The target is an HTH lysR-type domain-containing protein from Lactobacillus.

Target sequence: MNDPDIMLNYLETLLKESNFTRAAEHLYISQPYLTQLIKRVEKKLGTTIINRDKVPFTLTESGQIYYQYLEC

Starting nanobody, numbered sequentially along the chain: QVQLVESGGGSVQAGGSLRLSCAASGKTSSLRTMGWFRQAPGKEREGVAALRTSSGRTYYADSVKGRFTVSLDNAKNTVYLQMNSLKPEDTALYYCAAAKRIVIPFEHEDLWDYWGQGTQVTVSA

This is the structural model for those sequences.
Amino acid sequence: MNDPDIMLNYLETLLKESNFTRAAEHLYISQPYLTQLIKRVEKKLGTTIINRDKVPFTLTESGQIYYQYLEC
Amino acid sequence: QVQLVESGGGSVQAGGSLRLSCAASGKTSSLRTMGWFRQAPGKEREGVAALRTSSGRTYYADSVKGRFTVSLDNAKNTVYLQMNSLKPEDTALYYCAAAKRIVIPFEHEDLWDYWGQGTQVTVSA
């Protein structure tokens, strides 16, 4: 059910906004849902995909590989 | 290291077209994003277009959508910007940029690693 293009849109919006609440608002989803979705991906991969310690958020090395996988 | 060399700038009347080229040399296999920025006099530099080298996906500023097309010739390691239906507002110094990462959003210039010297585009009314 997870369409790669939907996941790409979520990640792009999150990185553009660098704020989970604003990203969720732009995506018309709840912030807990977006947060849980990101955590779920990170758990399956065994590593973080978003550097969120500083603004702006960026993709980690693993996040770039994951993002590239989704784009292809 | 990567070096970027732009060409193709010039003067054209409104409604006209130009094609910019950016030849990349060096460790180009490391590049994941390539694109174009522009800076008009008295304004901040802004993102124009970007391309992801592995997927070929392209991204554009709203102001140029439908008029500009970014493309990549992998064999020549050259990225192009086809600019059609040019307007005086498109007058700017155009920079090629490249990054070893996927840049999101592409407009975020601090995430780009390599920059060309720029090529001038002037569009007269």

All structures and outcomes here were computed, and none was measured in an experiment.

## Candidate 1: Arg101 to Glu

Swapping Arg101 for Glu in the nanobody's CDR3 loop left predicted binding about the same. Arg101 had only grazed the target's Gln64. Glu settled against it, and the binder's Arg32 gained a hydrogen bond to target Gln68. Reversing the charge seemed to matter little, and the starting design remained the incumbent.

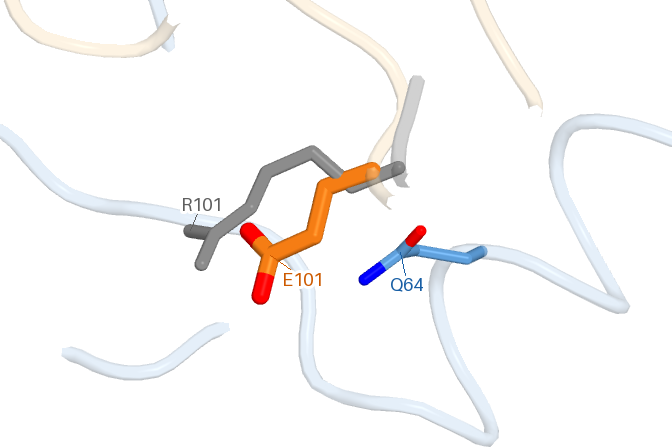
Arg101 to Glu beside target Gln64, with the old side chain in gray, the new one in orange and target residues in blue. The close-ups each come from a single predicted structure, whose polar contacts are dashed; the text counts only contacts that most of the models share.

## Candidate 2: Ser55 to Phe and Leu111 to Ile

With Ser55 changed to Phe in CDR2 and Leu111 to Ile in CDR3, the predicted interaction lost strength against the incumbent. Ser55 had hydrogen-bonded to the target's Glu71, while Leu111 just brushed target Thr58. The variant could not be placed reliably. Phe lacks serine's hydroxyl, but this pair alone could not show which swap was responsible.

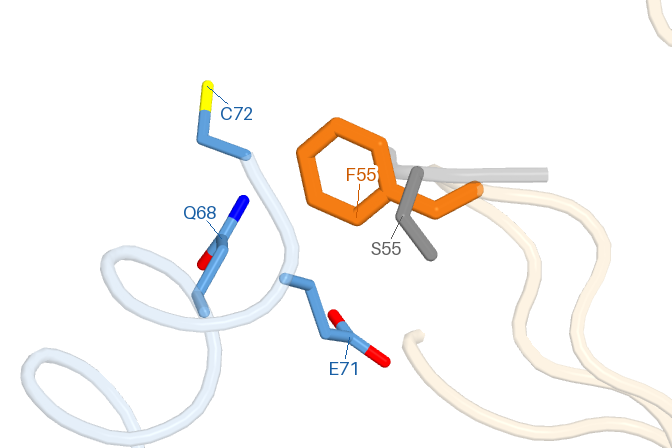
Ser55 to Phe, with target Gln68, Glu71 and Cys72.

## Candidate 3: Arg57 to Trp

With Trp replacing Arg57 in CDR2, predicted binding fell sharply. Arg57 had formed a salt bridge with the target's Asp5 and rested against its Glu71. No dependable pose emerged for Trp. A bulky, neutral ring is probably a poor substitute for a flexible positive charge on this acidic patch.

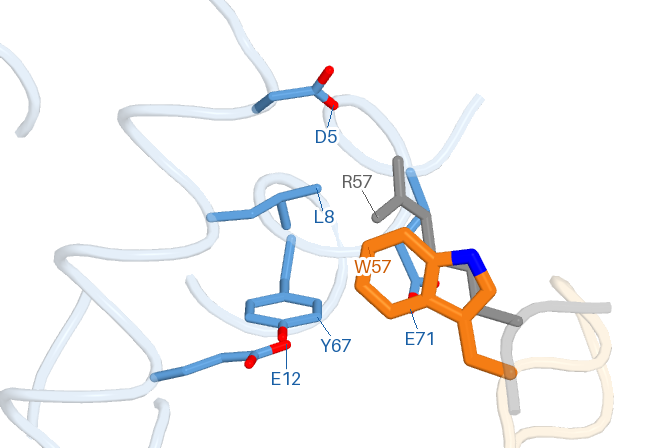
Arg57 to Trp, with target Asp5, Leu8, Glu12, Tyr67 and Glu71.

## Candidate 4: Ile104 to Thr

The variant with Ile104 changed to Thr in CDR3 was predicted to bind worse. Ile104 had nestled against the target's Glu12, Leu15 and Tyr67, all on helices. The variant's position was uncertain, but Thr is smaller and more polar, so it likely offered the leucine and the aromatic ring less hydrophobic cover.

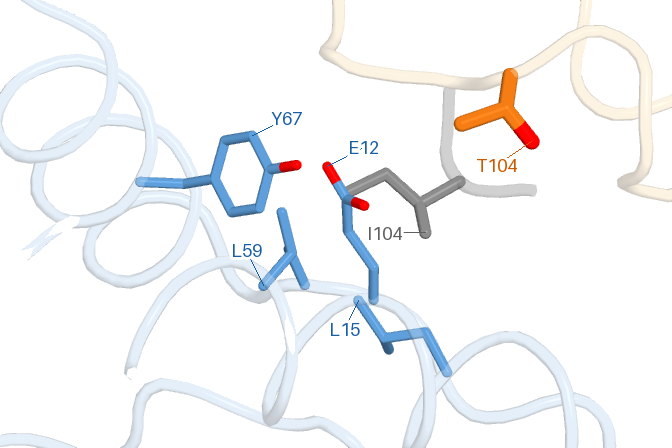
Ile104 to Thr, laid onto the incumbent's pose, with target Glu12, Leu15, Leu59 and Tyr67.

## Candidate 5: Leu111 to Ile

Changing Leu111 to Ile on its own weakened the modelled interaction. No reliable pose was found, and leucine's faint contact with target Thr58 hardly explains the loss. Branching closer to the backbone may have disturbed CDR3. This swap could account for candidate 2's decline, leaving the effect of Phe55 unresolved.

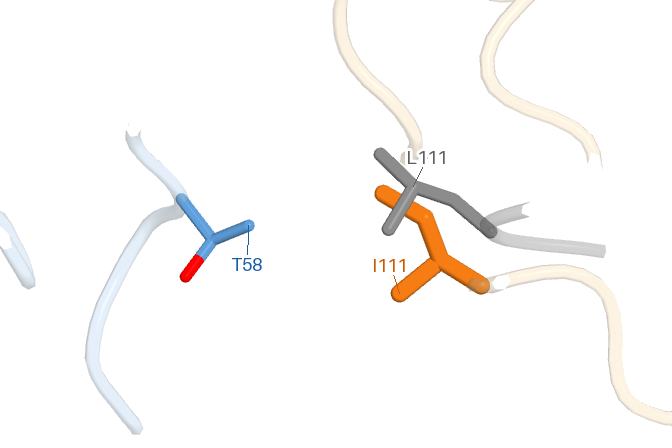
Leu111 to Ile, with target Thr58.

## Candidate 6: Ser54 to Pro

With Ser54 changed to Pro in CDR2, predicted binding stayed level. Serine had leaned on the target's Gln68 and hydrogen-bonded to it, whereas proline only skimmed target Gln68 and Cys72. The binder's Ile102 also lost contact with target Leu59 and Gln64. The serine's hydrogen bond appeared dispensable, and the incumbent stayed.

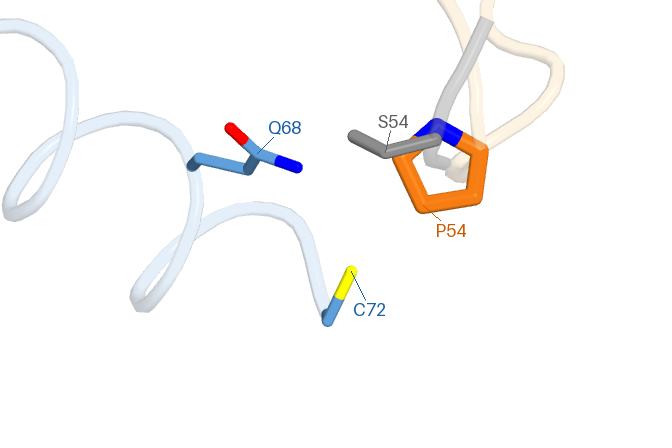
Ser54 to Pro, with target Gln68 and Cys72.

## Candidate 7: Ser54 to Asn and Arg101 to Thr

The variant combining Ser54 to Asn with Arg101 to Thr was predicted to bind about equally. Asn54 kept only a glancing contact with target Gln68, while Thr101 sat closer against target Gln64 than Arg had. The binder's Ser55 lost its hydrogen bond to target Glu71, and Ile102 slipped off target Leu59. The swaps may have been harmless individually or offset each other, and neither was kept.

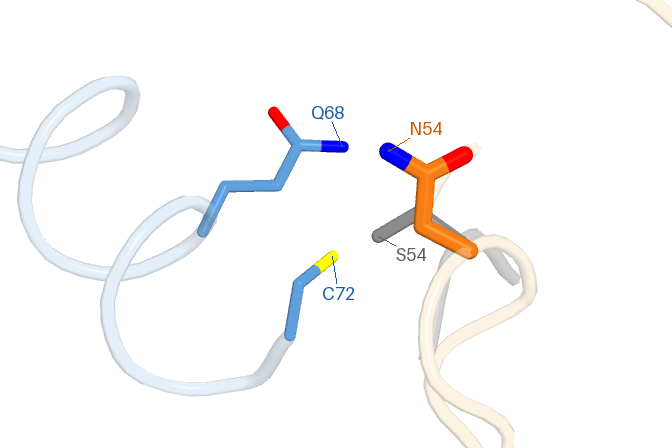
Ser54 to Asn, with target Gln68 and Cys72.

## Candidate 8: Arg52 to Tyr

With Arg52 swapped for Tyr in CDR2, the predicted interaction kept the incumbent's strength. Arginine's salt bridge to target Glu71 and hydrogen bond to target Tyr67 gave way to simple packing against Tyr67.

Elsewhere, the binder's Arg57 left target Asp5 and Glu71 for a salt bridge with Glu12, and its Tyr59 lost a hydrogen bond to Glu71. Binder Glu107 and His108 both reached target Lys16. These rearrangements may have compensated, but the incumbent stood.

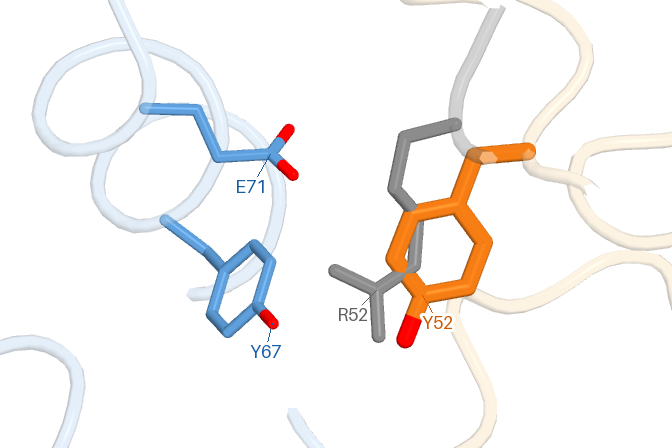
Arg52 to Tyr, with target Tyr67 and Glu71.

## Candidate 9: Tyr59 to Gln

With Gln in place of Tyr59 in CDR2, computed binding held steady. Tyrosine had hydrogen-bonded to the target's Glu12 and Glu71, and glutamine retained only the bond to Glu12. The binder's Arg52 and Ile102 shed some packing too. The ring and its second bond seemed unnecessary, though the swap earned no place in the incumbent.

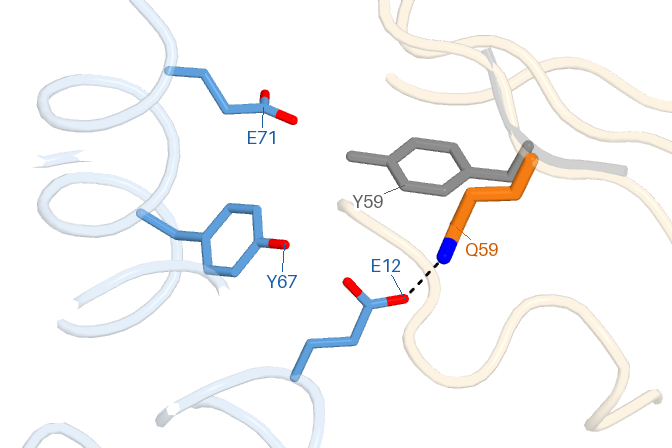
Tyr59 to Gln, with target Glu12, Tyr67 and Glu71.

## Candidate 10: Ile104 to Gln

The Ile104 to Gln variant was expected to bind worse. Isoleucine's fit against target Glu12, Leu15 and Tyr67 had no trustworthy counterpart in the new model. Gln is longer than Thr yet also lost ground, suggesting that reach could not make up for polarity.

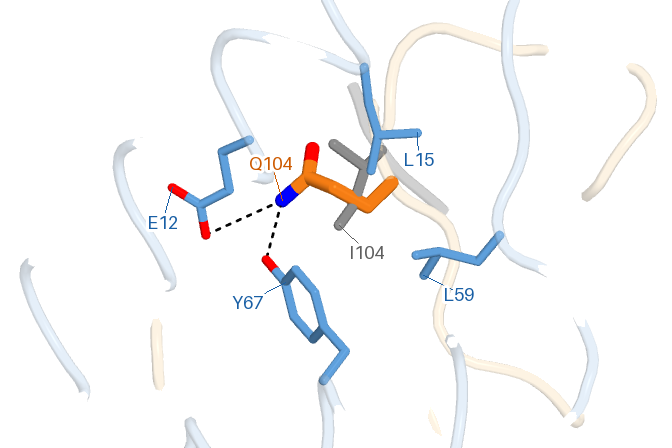
Ile104 to Gln, with target Glu12, Leu15, Leu59 and Tyr67.

## Candidate 11: Ile104 to Asn

Changing Ile104 to Asn cost the predicted interaction a great deal of strength. Again the pose was unresolved. Asn is both short and polar, so it probably covered target Leu15 and Tyr67 poorly while bringing in an amide that is costly to bury.

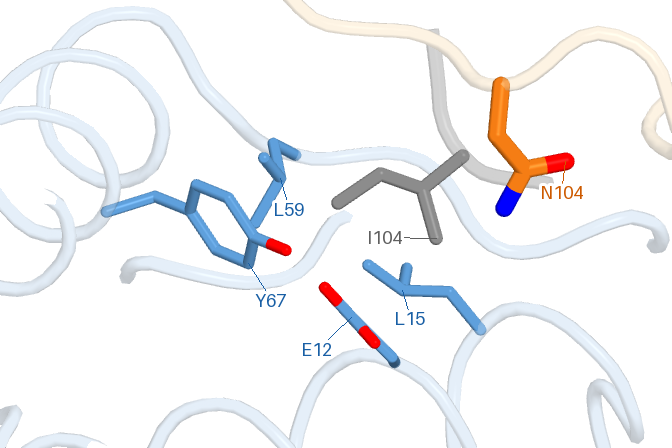
Ile104 to Asn, laid onto the incumbent's pose, with target Glu12, Leu15, Leu59 and Tyr67.

## Candidate 12: Pro105 to Gly

With Pro105 changed to Gly in CDR3, predicted binding rose sharply, making this the new incumbent. Proline had rested on the target's Lys16, while glycine made no lasting target contact.

The gains lay elsewhere: binder Arg32 met target Gln64, Arg52 added a salt bridge to target Glu12, and Leu111 reached target Pro56. Binder Tyr59 lost its bond to target Glu71. Proline restricts the backbone and glycine frees it, so the loop may have relaxed into a better fit.

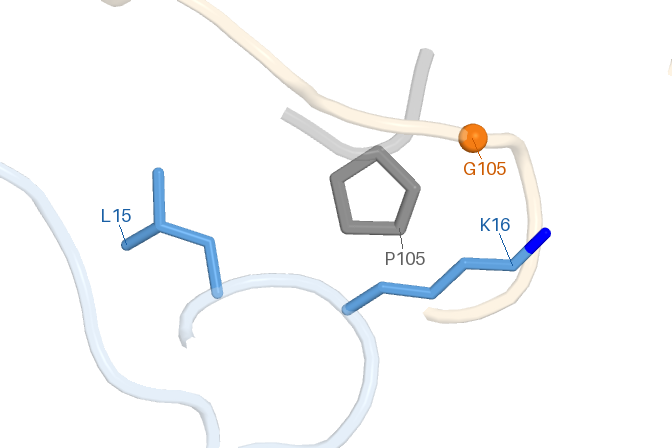
Pro105 to Gly, with target Leu15 and Lys16.

## Candidate 13: His108 to Tyr

Built on the Gly105 incumbent, the His108 to Tyr variant was predicted to bind about equally. This CDR3 histidine had lain against Pro56 in a target loop. Tyrosine kept that contact and extended to target Val55, but the extra reach brought no clear benefit, so His stayed.

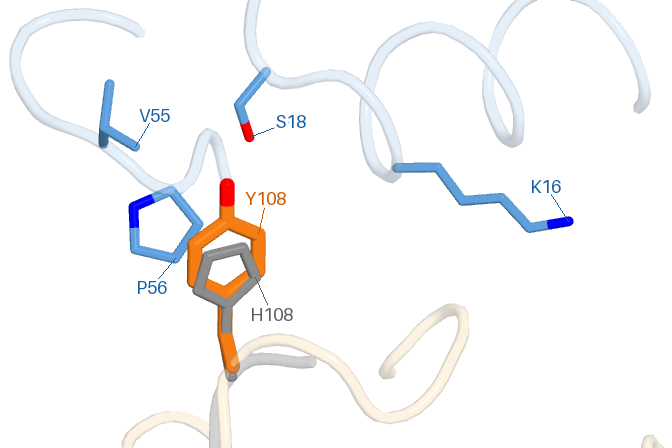
His108 to Tyr, with target Lys16, Ser18, Val55 and Pro56.

## Candidate 14: His108 to Ile

Swapping His108 for Ile weakened the predicted interaction against the incumbent. Both residues touched target Pro56, so the contacts alone do not explain the drop. Aromatic rings often stack well on proline, which might be why His and Tyr fared better than a branched aliphatic chain.

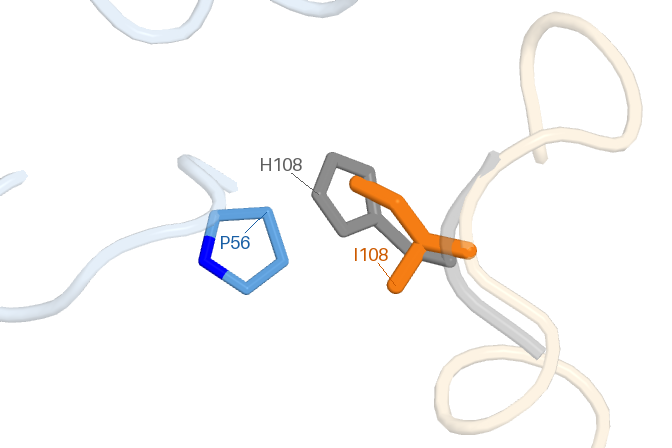
His108 to Ile, with target Pro56.

## Candidate 15: Arg101 to Leu

With Arg101 changed to Leu, predicted binding rose, and the swap joined Gly105 in the incumbent. Arg101 had by now been lying against target Thr58. Leucine touched both Thr58 and Gln64, although binder Ser54 lost its hydrogen bond to target Gln68.

Glu and Thr had also reached Gln64 without an overall gain, so leucine's hydrophobic shape may have been what counted. Those candidates still carried Pro105, however, which blurs the comparison.

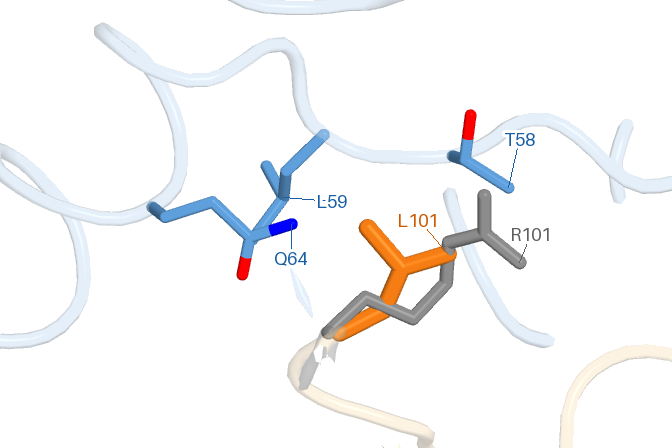
Arg101 to Leu, with target Thr58, Leu59 and Gln64.

## Candidate 16: Arg52 to Leu and Ile104 to Leu

The variant combining Arg52 to Leu with Ile104 to Leu was predicted to bind better, and both swaps were kept. Leu52 lay against target Tyr67, giving up arginine's hydrogen bond to it and salt bridges to target Glu12 and Glu71. Leu104 retained isoleucine's contacts with target Glu12, Leu15 and Tyr67.

The binder's Arg57 picked up a salt bridge to Glu12 and a hydrogen bond to Tyr67, apparently inheriting Arg52's polar role. Neither swap was tested alone, so the credit belongs to the pair.

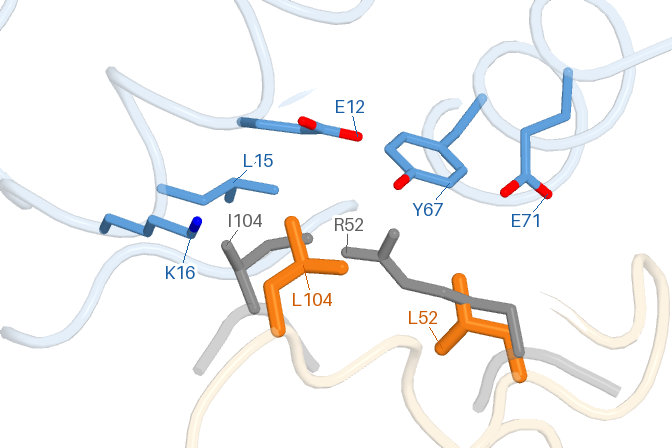
Ile104 to Leu and Arg52 to Leu, with target Glu12, Leu15, Lys16, Tyr67 and Glu71.

## What this target wants

Candidate 16 was the best overall, carrying Arg52 to Leu, Arg101 to Leu, Ile104 to Leu and Pro105 to Gly. Its interface was modelled with confidence, and its predicted binding was far better than the starting design's.

Final sequence: QVQLVESGGGSVQAGGSLRLSCAASGKTSSLRTMGWFRQAPGKEREGVAALLTSSGRTYYADSVKGRFTVSLDNAKNTVYLQMNSLKPEDTALYYCAAAKLIVLGFEHEDLWDYWGQGTQVTVSA

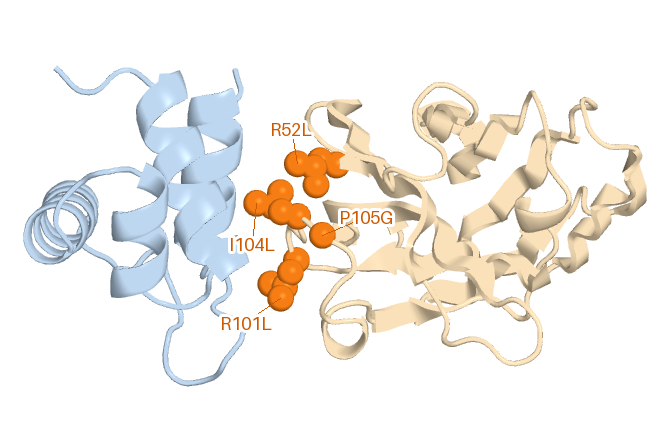
The whole final complex, with the target in pale blue, the binder in pale orange and the side chains that differ from the start as orange spheres.

The predictions favored a hydrophobic center: Ile or Leu at binder position 104 against target Leu15 and Tyr67, with Leu52 alongside and Leu101 on target Thr58. Binder Ile102, never varied, touched target Leu59, Gln64 and Tyr67 and hydrogen-bonded to Gln64 through its backbone.

Around that center, the models favored Arg57 to pair with target Glu12 and Glu71. Two further polar links in the final model were binder Ser55 to target Glu71 and binder Arg32 to target Glu61, though neither was tested in isolation. Flexible Gly was preferred at binder position 105, and the target's Pro56 was best served by an aromatic ring at 108 and Leu at 111. Binder positions 54 and 59 tolerated the swaps tried.

The predictions argued against polar side chains at 104, Trp in place of the charge at 57, Ile at 108 or 111, and keeping the rigid proline at 105.